# Designing a nanobody against ENPP4

The target is human ENPP4: LPPKLLLVSFDGFRADYLKNYEFPHLQNFIKEGVLVEHVKNVFITKTFPNHYSIVTGLYEESHGIVANSMYDAVTKKHFSDSNDKDPFWWNEAVPIWVTNQLQENRSSAAAMWPGTDVPIHDTISSYFMNYNSSVSFEERLNNITMWLNNSNPPVTFATLYWEEPDASGHKYGPEDKENMSRVLKKIDDLIGDLVQRLKMLGLWENLNVIITSDHGMTQCSQDRLINLDSCIDHSYYTLIDLSPVAAILPKINRTEVYNKLKNCSPHMNVYLKEDIPNRFYYQHNDRIQPIILVADEGWTIVLNESSQKLGDHGYDNSLPSMHPFLAAHGPAFHKGYKHSTINIVDIYPMMCHILGLKPHPNNGTFGHTKCLLVDQWCI

The starting nanobody, numbered sequentially along its chain: QVQLVESGGGLVQPGGSLRLSCVASGFTFSGSDYSAIGWFRQAPGKEREGLSDISGSSEGFTSYSDSVKGRFTISRDNAKNTVYLQMNSLKPEDTAVYYCAAGEYIRGSDHWTYDYWGQGTQVTVSS

Co-folded model of the target and the binder:
Amino acid sequence: LPPKLLLVSFDGFRADYLKNYEFPHLQNFIKEGVLVEHVKNVFITKTFPNHYSIVTGLYEESHGIVANSMYDAVTKKHFSDSNDKDPFWWNEAVPIWVTNQLQENRSSAAAMWPGTDVPIHDTISSYFMNYNSSVSFEERLNNITMWLNNSNPPVTFATLYWEEPDASGHKYGPEDKENMSRVLKKIDDLIGDLVQRLKMLGLWENLNVIITSDHGMTQCSQDRLINLDSCIDHSYYTLIDLSPVAAILPKINRTEVYNKLKNCSPHMNVYLKEDIPNRFYYQHNDRIQPIILVADEGWTIVLNESSQKLGDHGYDNSLPSMHPFLAAHGPAFHKGYKHSTINIVDIYPMMCHILGLKPHPNNGTFGHTKCLLVDQWCI
Amino acid sequence: QVQLVESGGGLVQPGGSLRLSCVASGFTFSGSDYSAIGWFRQAPGKEREGLSDISGSSEGFTSYSDSVKGRFTISRDNAKNTVYLQMNSLKPEDTAVYYCAAGEYIRGSDHWTYDYWGQGTQVTVSS
């Protein structure tokens, strides 16, 4: 039988939610599989970049999706959460579903994973859903399981994306125990439904399933605002992205704009592009703007005086609050094994190994994930 | 076209109760985890304040601001495409125009947006 893999993302699932809330269904999944307690994601710790990093194994500067909001000065193109369909943005890398479905007798399926409704290198996922947040988890799951069970050539790689707990994390903040408890209980029930559906359809024993996320969430507050308008006039720059990593395109001399910003707040670091810390791997792409502003954890960059966010992400990827987890179950994985940390870019070469695909050049290290796999020596 | 119509406002004494209704038309609210209907209010000379919302999910997740938690209860009737705000223990400070609004969340937006608003209904709490 050809190896099959289902990759599931619950957006904004902070690693320590597993310790602080009850997850009977997810804990059963982990007990019979593997857990990676912390996944160190890529900077900036935003949704579109990190989902593309999972499926390409590349840092953001290398795959070209460098933020949820981007501007290309040469083509004058804009990318946003509501304007993400132009292949131009995605074509700097080859995601795993493209490589997979170009193999003989294989196809790929997708339910809402970022980029899967876009033709990348003139190739779109063999089966996909156009993004629509109104589509229920049940319908997404129904489509994925139908495609895994009934397609010719067979679907060997599938993705499934769900917007929670990110949506609620922004709305309530991760410290709102009452609201987050209800949201996380629902997610655990959905994981239970997923496992039960796979068992009922006879897929469970021979399907590898990865449940992961792109980033965590930190608490914000009206007491922790950085007002850009008090430091610099709007007329001096074009704002490409605002918080917690602002992307600044100067309209006047770059050094003058930098000087106006550098002392704006003790809770914000201001970087010229060439001075961005090397550990971010966030410099060598024209889509990264000449000046970026990086707020301290829990601080929000605003233009006027208020923010409605009670939780946010996008901060320094060394922060534990920005880290998701990874759990996996299936014939490729050990049972009852826990691992402390991997890098999010390591997931790609592991998935390629499971599927028998040759990985494209990438930033992941297969050795970091060897201990999760039954066919590898763990040293 | 999306429309929201509020009703149930009026004059009430301190400590009293009112129940507001928000009837939605032009879309079906139930069945979407990432749609919400919320209640807001605006007193003269003040900024609009978010009070409570309820999601379109099957569970109907709710939230409340600190100013109304424990006193106000949001609920829905999916068959009527209607959301309610039960307001108990009303205070003179609750005097305002009350609005319902429809909001949504999409991946990567990092916030909920409320784009469709009702006309508002006046609530006055005075002796």

None of these binders was made or tested, so every structure and binding effect is a prediction.

## CDR3 beside the target's Lys46

The binder's Asp110 forms a salt bridge with the target's Lys46 and hydrogen-bonds to His170 and His313. Does the Asp110 to Asn variant outperform the starting sequence at binding?

No, it is predicted to underperform badly and is discarded. No reliable pose emerges. Asparagine is similar in size but neutral, so the negative charge probably matters, despite the target's nearby Asp166 and Asp312.

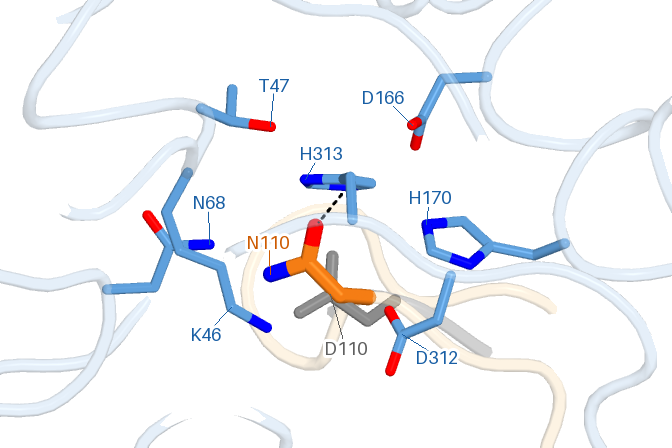
Asp110 to Asn, with the old side chain gray, the new one orange, and target residues including Lys46, His170 and His313 blue. In every panel, a dashed line is a polar contact in that particular model; the text follows the consensus of the predictions, so the two can differ.

## Loops near the target's Ser134, Lys186 and Lys309

The binder's Ser35 grazes the target's Ser134, and Ser58 grazes Lys186. Can you tell whether Ser35 to Tyr with Ser58 to Asp damages the interface?

It likely benefits binding greatly, and this becomes the parent sequence. Tyr35 rests against Ser134, Asp58 finds no lasting partner, and contacts appear elsewhere with the target's Ser133, Lys171 and Tyr172. The binder may sit more snugly, but neither replacement can take sole credit.

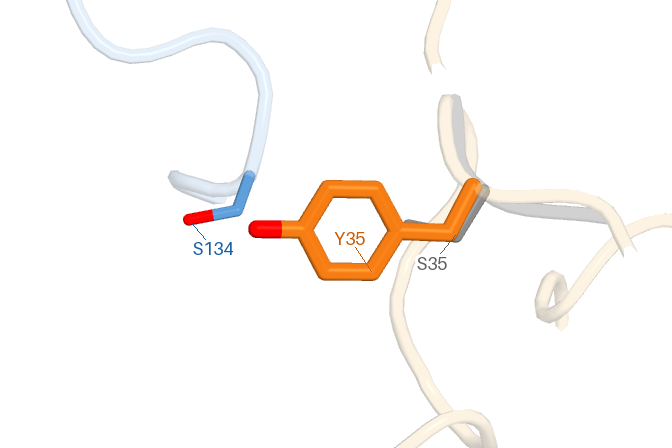
Ser35 to Tyr beside the target's Ser134.

The binder's Gly60 has no stable contact, and His111 only brushes the target's Lys309. With Gly60 to Ser and His111 to Leu, is the binder stronger or weaker than the parent sequence?

Weaker, by prediction, so neither is kept. Ser60's backbone hydrogen-bonds to the target's Arg182 and Leu111 leans on Lys309, but some contacts with Trp162, Glu163 and Lys186 disappear. Those losses may outweigh the gains.

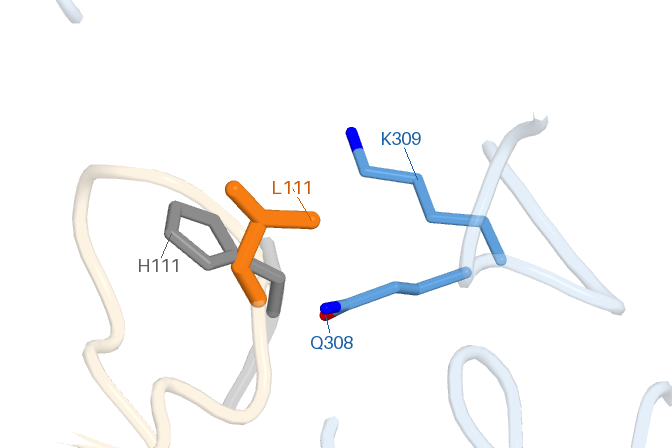
His111 to Leu beside the target's Gln308 and Lys309.

## CDR2 and the target's helices

The binder's Ser55 also lacks a regular partner. If a variant combining Ser55 to Tyr, Gly60 to Ser and His111 to Leu were built, would it beat the parent sequence?

Probably not; they would be even, and the parent sequence stays. Tyr55 hydrogen-bonds to the target's Ser168 and lies against Lys171 and Tyr172. As the only difference from the previous step, the longer aromatic side chain appears to repay the other pair's cost.

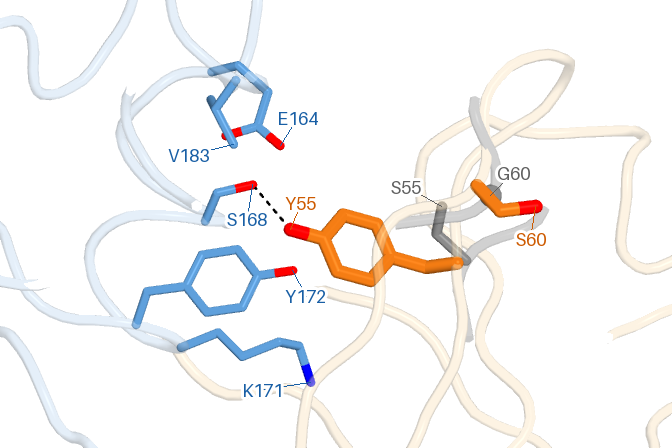
Ser55 to Tyr and Gly60 to Ser, with the target's Ser168, Lys171 and Tyr172.

How does Gly60 to Ser alone, replacing that unengaged glycine, alter the way the binder recognises the target?

Predicted recognition is unchanged, and the replacement is set aside. The backbone bond to the target's Arg182 forms, while its Lys186 trades a salt bridge with binder Glu59 for one with Asp58, perhaps an even exchange.

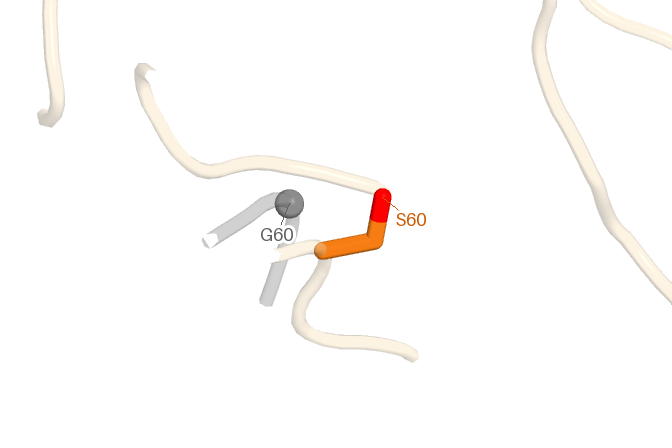
Gly60 to Ser, with no target residue close enough to draw.

## The large side chains of CDR3

Binder Ile106 touches the target's Asp81, Ser82 and Tyr131. Binder Arg107 pairs with Asp84 and Asp117 amid aromatic target residues, and binder Trp112 lies on Ala167 and Lys171. Does a variant with Ile106 to Tyr, Arg107 to Leu and Trp112 to Tyr outperform the parent sequence?

No, it is predicted to do far worse and is dropped, with no dependable pose to inspect. Losing arginine's charge and reach is a plausible cause, though this step cannot separate the three replacements.

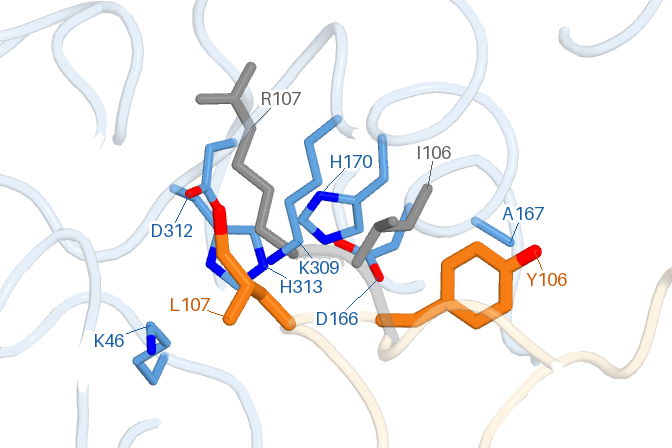
Arg107 to Leu and Ile106 to Tyr, with the old binder laid onto the new pose near the target's Lys46, His170 and Asp312.

## CDR1 and CDR2 around the target's Glu164

Binder Tyr34 nestles against the target's Trp162, Glu163 and Glu164, hydrogen-bonding to each; binder Tyr35 touches Ser134, and Ser55 is free. Would Tyr34 to Phe, Tyr35 to Ser and Ser55 to Tyr together damage the interface?

No, binding likely holds, though the parent sequence is retained. Phe34 keeps most of the packing, Ser35 lets go, and Tyr55 reaches the target's Glu164 and Lys171. Gains and losses may cancel.

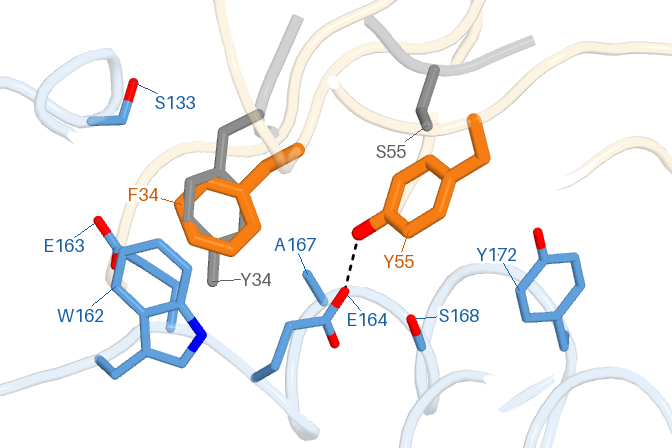
Tyr34 to Phe and Ser55 to Tyr, with the target's Trp162, Glu163, Glu164 and Tyr172.

Now pair Tyr34 to Phe with Thr62 to Ile, where the binder's backbone hydrogen-bonds to the target's Tyr172. Which better describes this variant, stronger or weaker than the parent sequence?

A stronger binder, as modelled, and the new parent sequence. Phe34 keeps the ring's packing without the hydrogen bonds, suggesting that the hydroxyl is dispensable. Ile62 preserves the backbone bond. These contacts do not explain the gain.

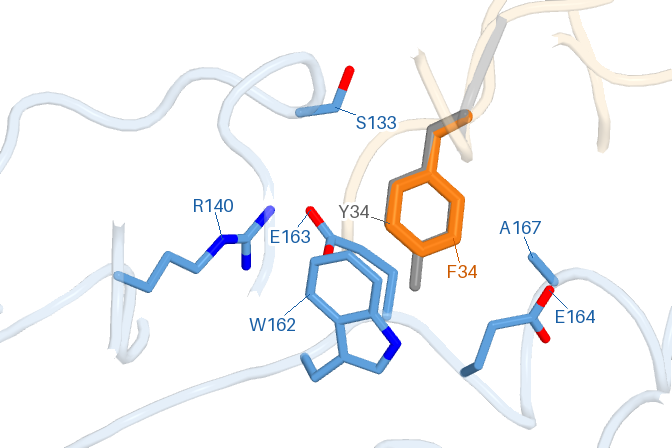
Tyr34 to Phe among the target's Ser133, Trp162, Glu163, Glu164 and Ala167.

The binder's Ser55, Asp58 and Gly60 have no persistent hold on the target. Would a variant built with Ser55 to Tyr, Asp58 to Ser and Gly60 to Ser beat the parent sequence?

Most likely yes, slightly, and all three are carried forward. Tyr55 engages the target's Ser168, Lys171 and Tyr172, Ser60 bonds to Arg182, and Ser58 stays idle. Better coverage of the helices may supply the margin.

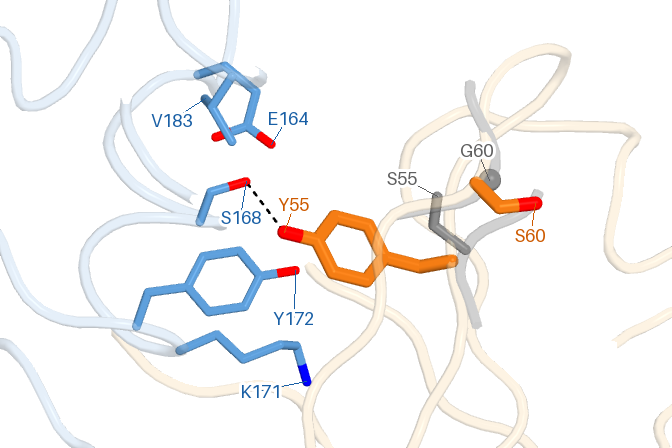
Ser55 to Tyr and Gly60 to Ser near the target's Ser168, Lys171, Tyr172 and Val183.

## Around the target's Ser134 and Tyr172

Binder Tyr35 touches the target's Ser134, Ile62 bonds to its Tyr172, and binder Gly103 has no settled contact. How do Tyr35 to Ser, Ile62 to Thr and Gly103 to Asp alter recognition?

Predicted recognition worsens, so the parent sequence stands. Thr62 keeps the backbone bond, neither Ser35 nor Asp103 engages, and binder Tyr105 loses contact with the target's Glu163. Replacing a flexible glycine with a charged residue might disturb CDR3.

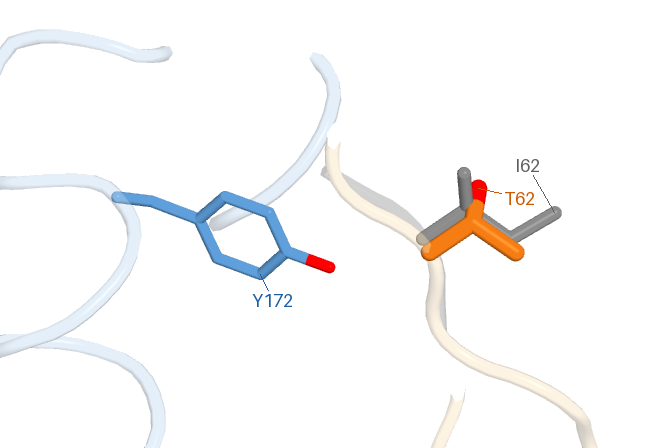
Ile62 to Thr beside the target's Tyr172.

Take Tyr35 to Ser and Ile62 to Thr again, now with His111 to Leu, where the histidine skims the target's Lys309. Does this variant outperform the parent sequence?

No, they are predicted to perform alike, and nothing is adopted. Leu111 meets the target's Gln308 and Lys309, while binder Asp110 loses some hydrogen bonds. This casts suspicion on Asp103 in the previous step, without proving it responsible.

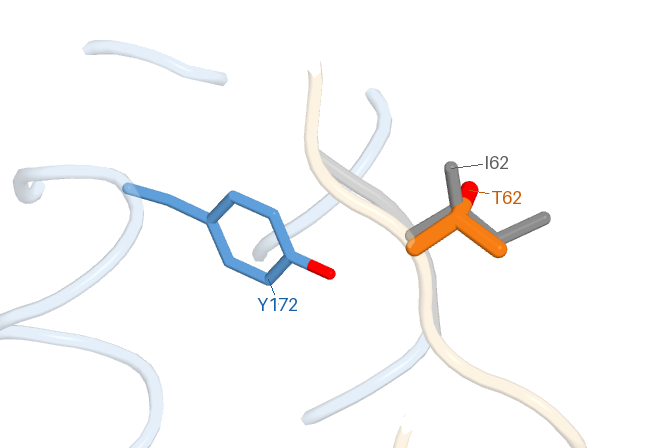
Ile62 to Thr, shown with the target's Tyr172.

At those same contacts with the target's Ser134 and Tyr172, would Tyr35 to Thr with Ile62 to Thr damage the interface?

No, binding likely holds, and the parent sequence remains. Thr35 loses Ser134, while Thr62 retains the backbone bond. Neither larger side chain seems essential here.

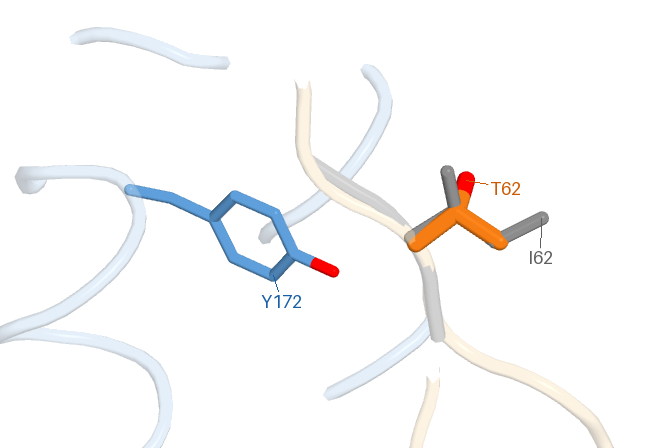
The target's Tyr172 next to Ile62 to Thr.

## Loops flanking the target's Lys171

Binder Tyr55 contacts the target's Ser168, Lys171 and Tyr172, and Ser60 contacts its Arg182. Do Tyr55 to Ser and Ser60 to Gly make a stronger binder or a weaker one?

A slightly weaker one is predicted, and it is not kept. Those contacts vanish, although binder Glu59 regains its salt bridge with the target's Lys186, which may soften the loss.

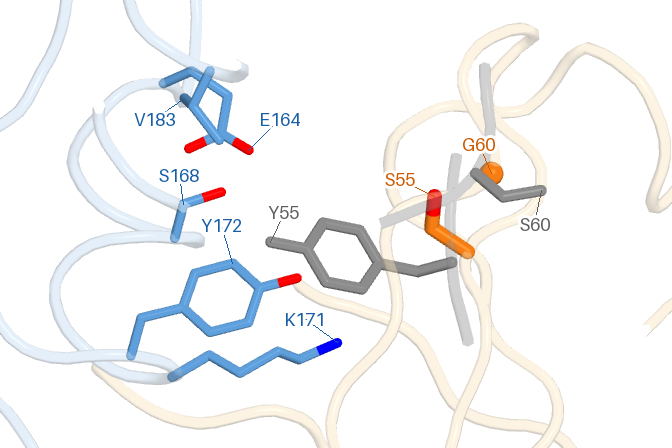
Tyr55 to Ser and Ser60 to Gly, with the target's Ser168, Lys171 and Tyr172.

Binder Ile106 sits against the target's Asp81, Ser82 and Tyr131, while Trp112 covers its Ala167 and Lys171. If built, would a variant with Ile106 to Gln and Trp112 to Leu beat the parent sequence?

Probably not; it would fall short, and it is dropped. Gln106 merely grazes the target's Tyr131 and Ser133, and Leu112 makes no lasting contact. Lost packing at either position could be responsible.

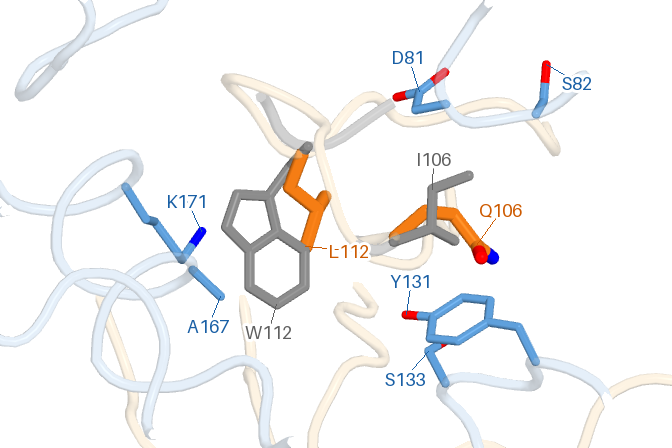
Ile106 to Gln and Trp112 to Leu, with the target's Asp81, Tyr131, Ala167 and Lys171.

## The whole interface

The best design carries Tyr34 to Phe, Ser35 to Tyr, Ser55 to Tyr, Gly60 to Ser and Thr62 to Ile. Its interface is confidently modelled, and it is predicted to bind far better than the start.

Its sequence: QVQLVESGGGLVQPGGSLRLSCVASGFTFSGSDFYAIGWFRQAPGKEREGLSDIYGSSESFISYSDSVKGRFTISRDNAKNTVYLQMNSLKPEDTAVYYCAAGEYIRGSDHWTYDYWGQGTQVTVSS

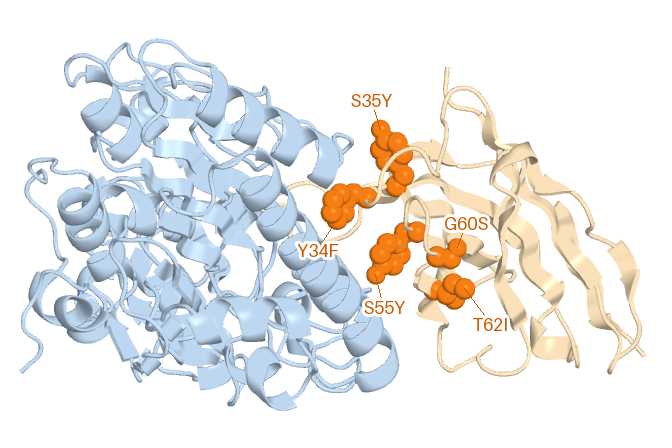
The final complex, with the target pale blue, the binder pale orange and side chains that differ from the start as orange spheres.

What, then, does this target want? In CDR3, the predictions favor a negative charge at 110, facing the target's Lys46. They also favor keeping the long, positive Arg107, hydrophobic Ile106 and broad Trp112, although these are changed only in groups.

Elsewhere, they favor an aromatic ring at binder position 34, with no need for a hydroxyl, and modestly favor Tyr55 with Ser60 against the target's helices. Positions 35 and 62 tolerate smaller polar residues, and Leu111 brings no evident gain. They argue against neutralising Asp110, replacing CDR3's large side chains together and, less certainly, placing aspartate at 103.